# Fitting a nanobody to archaeal ribosomal protein eS17

How can one binder cover a greasy patch between helices while also satisfying the charged side chains and exposed loop backbone beside it? That is the chemical problem at this site on the small ribosomal subunit protein eS17 from Archaea.

Target sequence: MGRIKTALIKRVTNELVEKHKDSFTKDYEENKAIVENFADIPSKKLKNIIAGYVTRLVKNTKEI

Starting nanobody (VHH): QVQLQESGGGLVQPGGSLRLSCAASGFTFSDYTMSWVRQAPEKGLEWVSTISSKGDRIYYKDSVKGRFTVSRDNAKNTLYLQMNSLKPEDAAQYYCARTLIYLRGYESPEIDLRGQGTQVTVSS

Predicted starting complex, target first:
């Protein structure tokens, strides 16, 4: 299994949240489905990792 | 061996048509999003089109929309690009690309594999 680079995951996460901030929630399971509306990520493992990063970023951003 | 092999390039007149093919081997083609990208002399790599693993989501660069059609045959492990109404600015080396991530509305897919390309030349 090849290594998935953290820098790629973080970059994609920031782009998704920056562009679609109001579409994401603080709920991981919701965000897994929502990510599919904005990105084609054929690897389920990679999609789940990105959804997790999105959820954490949203929790930190939407607390205001 | 994981491989992408493009074919179908050539010389055409403006307004002409070409159909590019890309044969995939060594991986499960039907699991992957695929893209076409191209490179003209003295220019960077330019995104052309992306098609989802099932073929149910298709995206085009605005300048080719309506003229180019991407398709795939997962039973034959083959990606296609039908190019109609070709213009001089379409001349480039065309690459088939396996895509890790495609963000909708972006022109920069995340690619982990591409072939050697096939040349498209549009004569004056």

Every structure and outcome here is computed, and none comes from measurement. Residues are numbered sequentially along each chain, not by an antibody scheme.

At the start, the binder's CDR3 loop lies against the target's helices and pairs with the backbone of target F38 and D40. CDR2 meets target D40, and CDR1 meets target P42. Each variant makes one or more swaps in the template, meaning the best binder so far.

## The helical face and its surroundings

Problem: What does L103I, which moves a side-chain branch in CDR3, do?

Solution: It underperforms in silico and is dropped. Both leucine and isoleucine rest against target E15 and L16, so the contacts do not explain the loss.

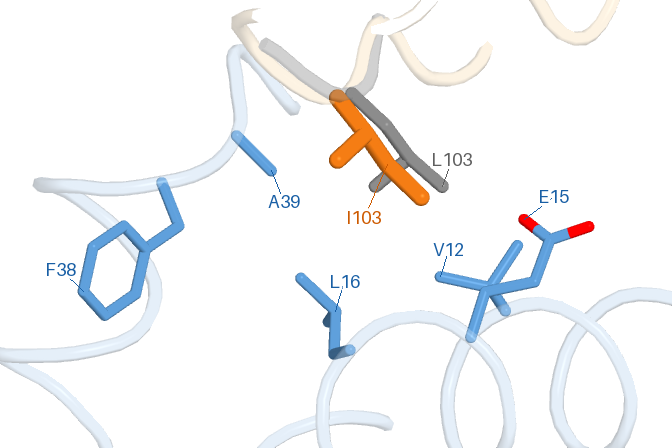
L103I beside target V12, E15, L16, F38 and A39, with the old side chain gray, the new one orange and target residues blue. Only one of the repeated predictions is pictured each time, with dashes for its possible hydrogen bonds; the text follows the consensus of the predictions, so the two can differ.

Problem: Does lengthening an acid in CDR1 with D31E matter?

Solution: Computed binding is about level, and the template stays. Either acid only grazes target P42, so the extra reach finds no new partner.

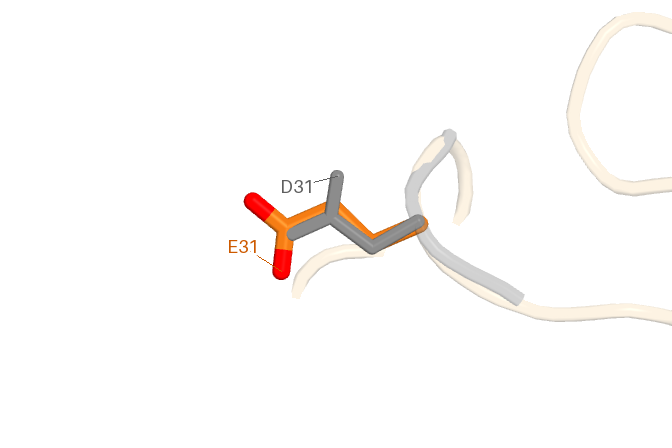
D31E, with no target residue near enough to draw.

Problem: What follows when I101V trims a carbon from CDR3?

Solution: The variant outperforms in silico and becomes the template. Isoleucine touches target L8, V12, I41, L46 and I50, whereas valine keeps only V12 and I41. The smaller side chain may sit more comfortably in this hydrophobic pocket, even though it touches less of it.

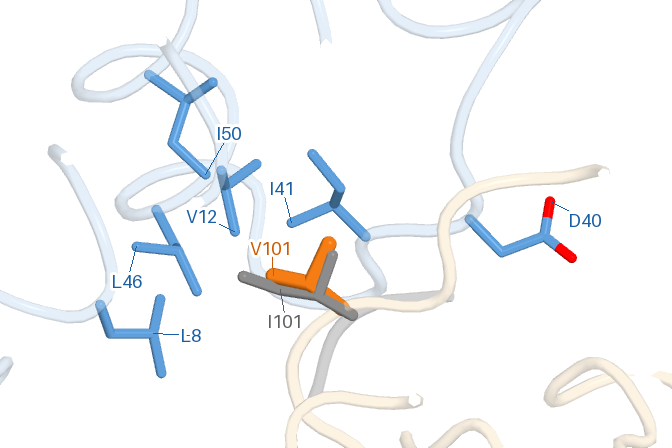
I101V among target L8, V12, I41, L46 and I50.

Problem: How does Y106G, which removes a CDR3 side chain, fare?

Solution: Computed binding goes up, and the swap is carried forward. Tyrosine lies against target E15 and K19 and hydrogen-bonds to the E15 backbone, while glycine makes no lasting contact. Lost contacts do not explain a gain, but glycine's flexibility may let the loop settle better.

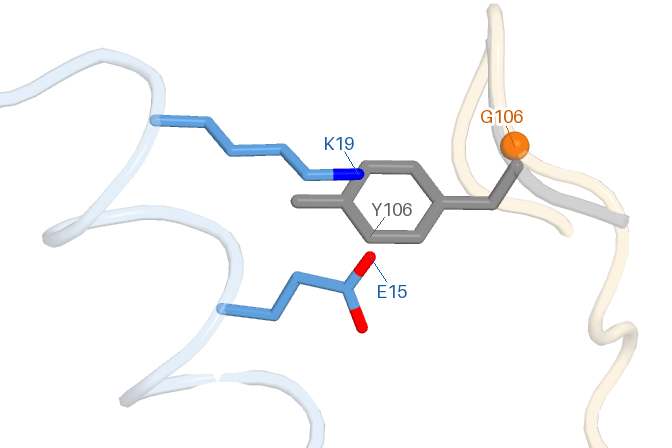
Y106G near target E15 and K19.

Problem: What does L103I do now that the binder carries V101 and G106?

Solution: The modelled interaction hardly changes, so leucine stays. Isoleucine keeps target E15 and L16 and now also reaches V12. The same swap carried a cost earlier, which suggests that its effect depends on the surrounding loop.

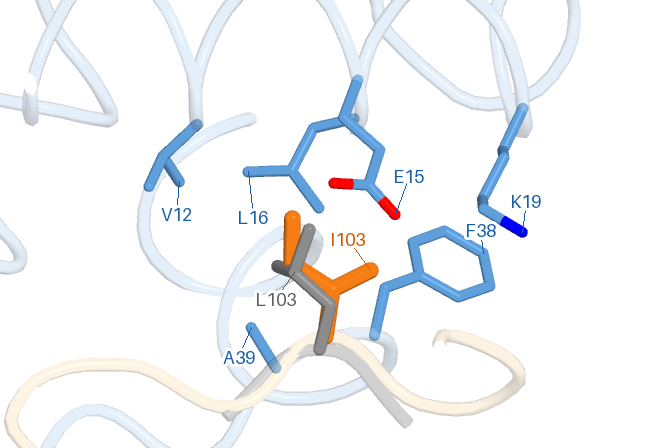
L103I with target V12, E15, L16 and K19.

## The target's loop and the adjoining pocket

Problem: What is the effect of R57H in CDR2?

Solution: Computed binding holds roughly steady, and the template keeps arginine. Its salt bridge to target D40 gives way to a glancing contact from histidine. That bridge appears dispensable, perhaps because other binder residues also engage D40.

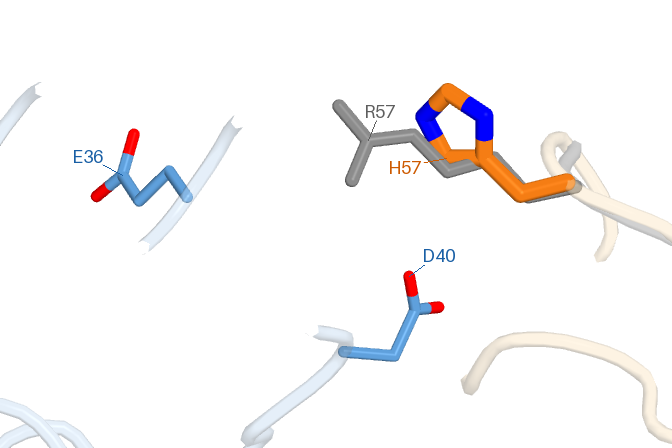
R57H near target E36 and D40.

Problem: What if V101I restores the original CDR3 residue?

Solution: The modelled interaction gets weaker, and valine stays. Isoleucine adds target L46 and I50 to the contacts with V12 and I41. Once again, touching more of the pocket does not seem to mean fitting it better.

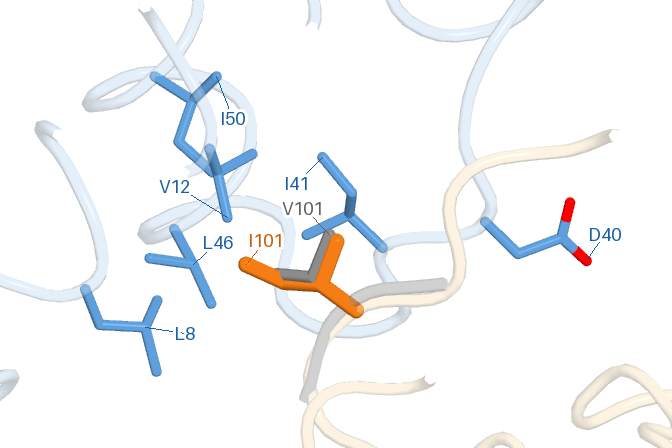
V101I among target V12, I41, L46 and I50.

Problem: How do T33I in CDR1 and R104L and E110D in CDR3 act together?

Solution: Computed binding goes down sharply, and none is kept. Binder L104 retains the backbone pairing with target F38 and still lies against F38 and A39. It loses arginine's salt bridge to target D40 and its hydrogen bonds to the E36 and N37 backbone, which a hydrocarbon side chain cannot make.

Binder D110 keeps target L8 and the R11 salt bridge but loses V12, while binder I33 touches target D40 as well as P42. Elsewhere, binder Y59 loses its hydrogen bond to target D40, and binder L100 gains target L8. The lost polar bonds are a plausible cause, but no single swap can be blamed.

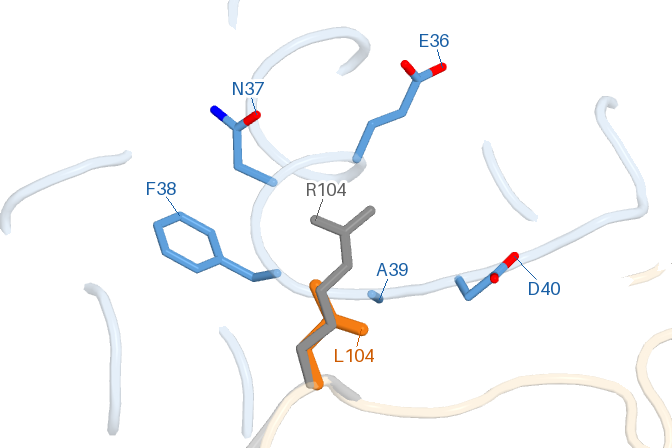
R104L beside target E36, N37, F38, A39 and D40.

Problem: What happens when Y59K puts a positive charge in CDR2?

Solution: This variant underperforms badly in silico and is dropped. Tyrosine donates a hydrogen bond to target D40, whereas lysine finds no stable partner. Target P42 also trades its contact with binder T33 for one with binder Y32. A hydroxyl held in place by a rigid ring may serve this acid better than a charge on a flexible chain.

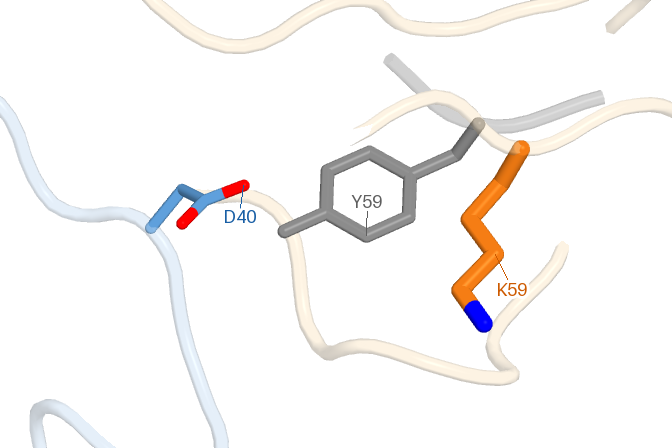
Y59K near target D40.

Problem: How does the binder respond to T33W, a large ring in CDR1?

Solution: Computed binding goes down, so threonine stays. Tryptophan keeps target P42 and adds D40, while binder R104 stops resting against target N37. The added bulk may disturb the arrangement around the target's loop.

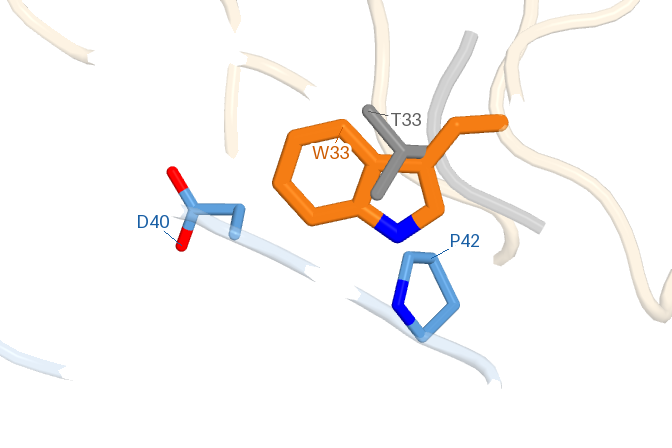
T33W beside target D40 and P42.

Problem: What comes of placing an aromatic residue in CDR3 with V101Y?

Solution: The modelled interaction gets much weaker, and the swap is discarded. Valine nestles against target V12 and I41, but the tyrosine variant cannot be placed reliably on the target. The ring is probably too large for the pocket.

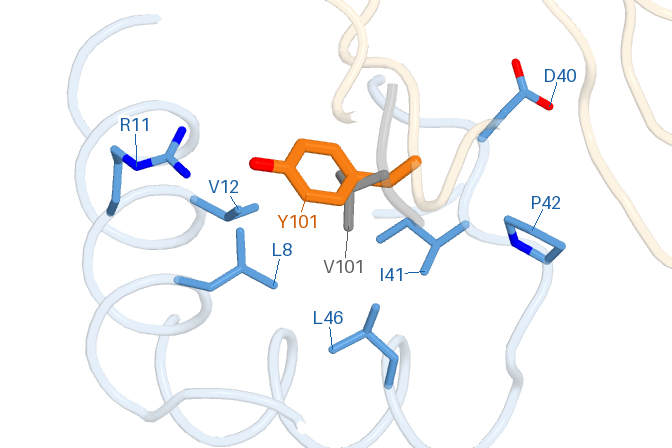
V101Y with target L8, V12, I41 and L46.

## The rim around target P42

Problem: Does removing a CDR1 charge with D31A make a difference?

Solution: Computed binding is essentially unchanged, as is the template. Alanine brushes target P42 as lightly as aspartate does. Taken with D31E, this suggests that the position contributes little.

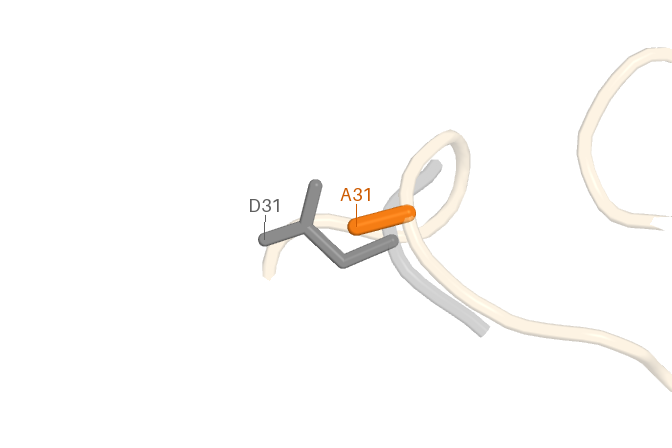
D31A, with no target residue close enough to show.

Problem: What about adding a charge at the base of CDR3 with T99E?

Solution: Computed binding falls steeply, and threonine is retained. Both residues only skim target P42, but other contacts shift. Binder T33 loses target P42 and binder Y59 loses its hydrogen bond to target D40, while binder V101 gains target L46. The longer, charged side chain may act indirectly by changing how the loops sit.

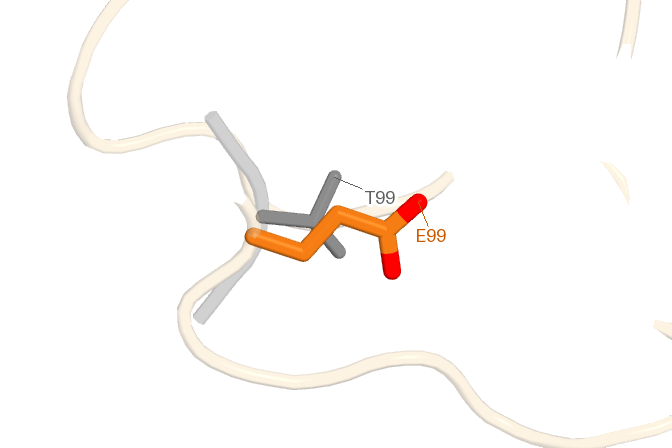
T99E, with no target residue within drawing range.

## CDR3 across the site, and the positions around it

Problem: What does Y102M, which trades a CDR3 ring for a flexible chain, do?

Solution: It underperforms in silico and is not kept. The main-chain hydrogen bond with target D40 survives, so the contacts leave the loss unexplained. Tyrosine may help to support the shape of the binder's own loop.

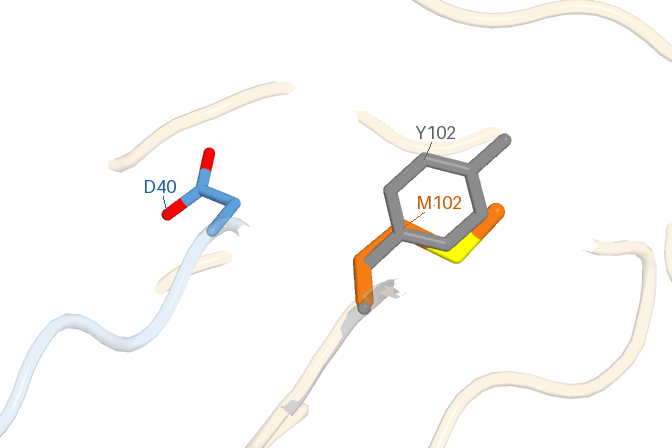
Y102M beside target D40.

Problem: How does CDR3 fare with V101I, Y102I and R104I combined?

Solution: The modelled interaction is far weaker, and the template stands. In the template, these positions cover target V12 and I41 and bond to the stretch from target E36 to D40. The variant has no dependable bound structure, so its contacts are unknown. V101I is unfavorable alone, but the shares of the three swaps cannot be separated.

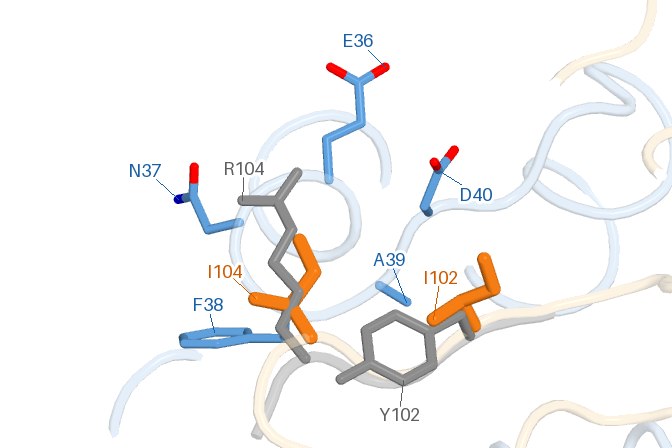
R104I and Y102I along target E36, N37, F38, A39 and D40.

Problem: What results from F29I in CDR1, I58T in CDR2 and L103I in CDR3?

Solution: The modelled interaction gets stronger, and all three enter the template. Binder positions 29 and 58 have no lasting target contact before or after, while I103 adds target V12 to E15 and L16. Binder Y59 now also leans on target D40, and binder R104 no longer lies against target N37. Since L103I alone is neutral on the same template, the other swaps probably contribute, perhaps by adjusting loop shape, but the credit belongs to the set.

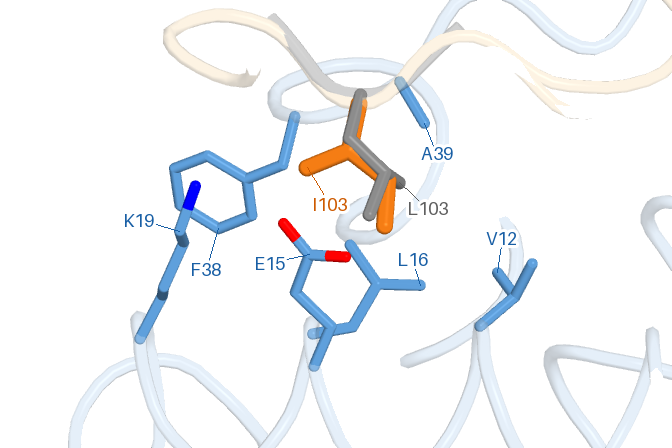
L103I among target V12, E15, L16, F38 and A39.

Problem: What if V101T exchanges a methyl group in CDR3 for a hydroxyl?

Solution: Computed binding goes down, and valine remains. In this template valine touches target V12, I41 and L46, and threonine loses V12. The two side chains are similar in size, so the likely cost is a polar group in greasy surroundings.

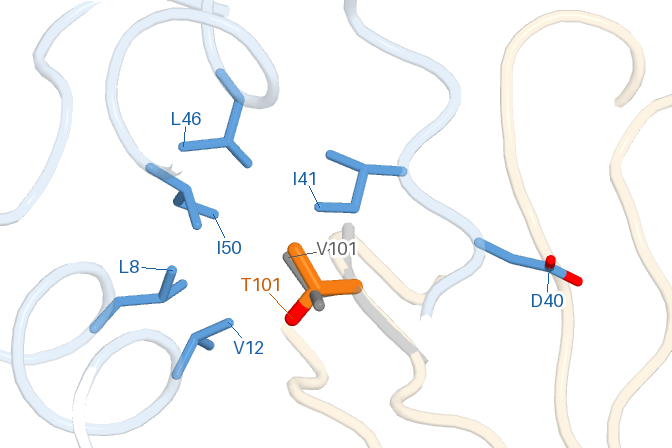
V101T among target V12, I41, L46 and I50.

Problem: How do the adjacent CDR3 swaps V101I, Y102L and I103L behave?

Solution: Together they underperform by a wide margin in silico and are dropped. The template's residues cover target V12, E15, L16, I41 and L46 and pair with the D40 backbone, whereas the variant's placement is too uncertain to read. The result fits earlier losses at binder positions 101 and 102 without isolating either.

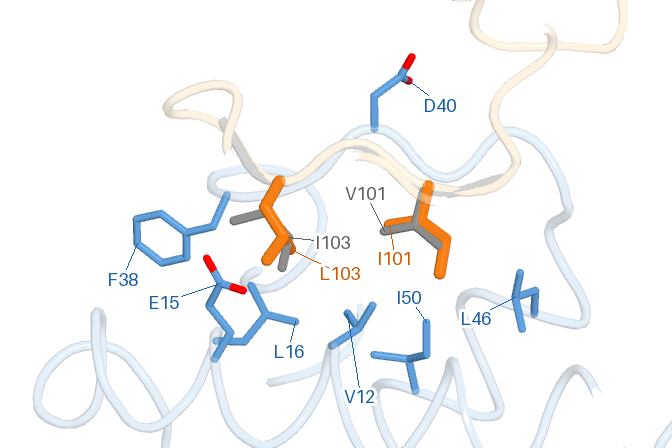
V101I and I103L with target V12, E15, L16, L46 and I50.

Problem: What is the joint effect of D31N in CDR1 with G105Y and E110M in CDR3?

Solution: Computed binding drops a long way, and the template is unchanged. Binder M110 keeps target V12 but loses L8 and the salt bridge to R11. Binder G105 grazes target K19, whereas Y105 has no steady partner, and position 31 still just brushes target P42. Binder R57 gains a salt bridge to target D40 as binder Y59 stops leaning on it. Losing the charge pair with target R11 may matter, as may losing glycine's flexibility, but neither is tested alone.

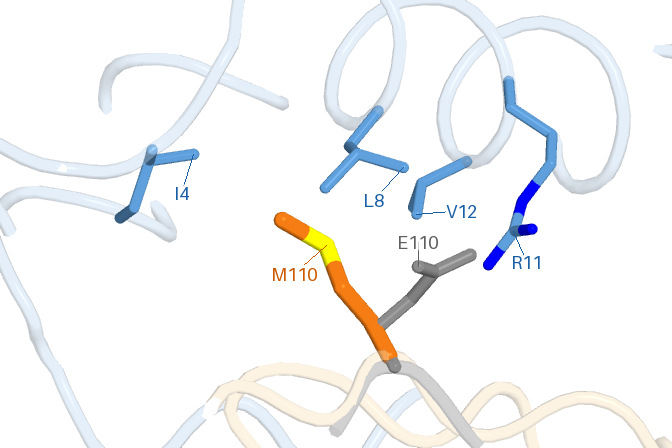
E110M near target I4, L8, R11 and V12.

## What this target wants from a binder

The best design carries F29I, I58T, I101V, L103I and Y106G. It far outperforms the starting nanobody in silico, and its interface is predicted with confidence.

Final sequence: QVQLQESGGGLVQPGGSLRLSCAASGFTISDYTMSWVRQAPEKGLEWVSTISSKGDRTYYKDSVKGRFTVSRDNAKNTLYLQMNSLKPEDAAQYYCARTLVYIRGGESPEIDLRGQGTQVTVSS

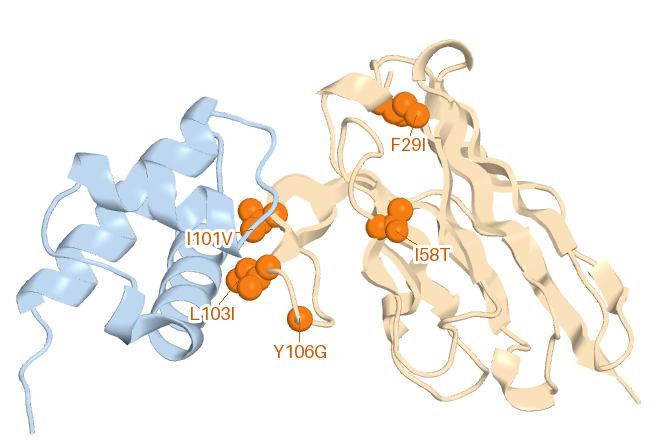
The whole final complex, with the target pale blue, the binder pale orange and the side chains that differ from the start as orange spheres.

On the helical face, the predictions favor a small hydrophobic residue at binder position 101, against target V12, I41 and L46. Valine does better there than larger isoleucine, bulky tyrosine or polar threonine. An aliphatic side chain at binder position 103 covers target E15 and L16, with the choice between leucine and isoleucine depending on context. Binder E110 lies against target L8 and V12 and pairs with R11, and glycine is preferred to tyrosine at binder position 106.

Along the target's loop, the predictions favor well-placed polar groups. Binder Y59 hydrogen-bonds to target D40, and binder Y102 and R104 pair with the backbone of target D40 and F38. The arginine also reaches the target's E36 and N37 backbone and the D40 charge, although the case for binder R104 and E110 rests on combined swaps. Compact threonines suit binder positions 33 and 99 near target P42, while binder positions 31 and 57 tolerate the single swaps tried.

The changes to avoid, as modelled, are extra bulk or polarity at binder position 101, tryptophan at 33, glutamate at 99, lysine at 59 and loss of the ring at 102. Extra contacts alone are a poor guide at this site, where two of the predicted gains come from making a side chain smaller.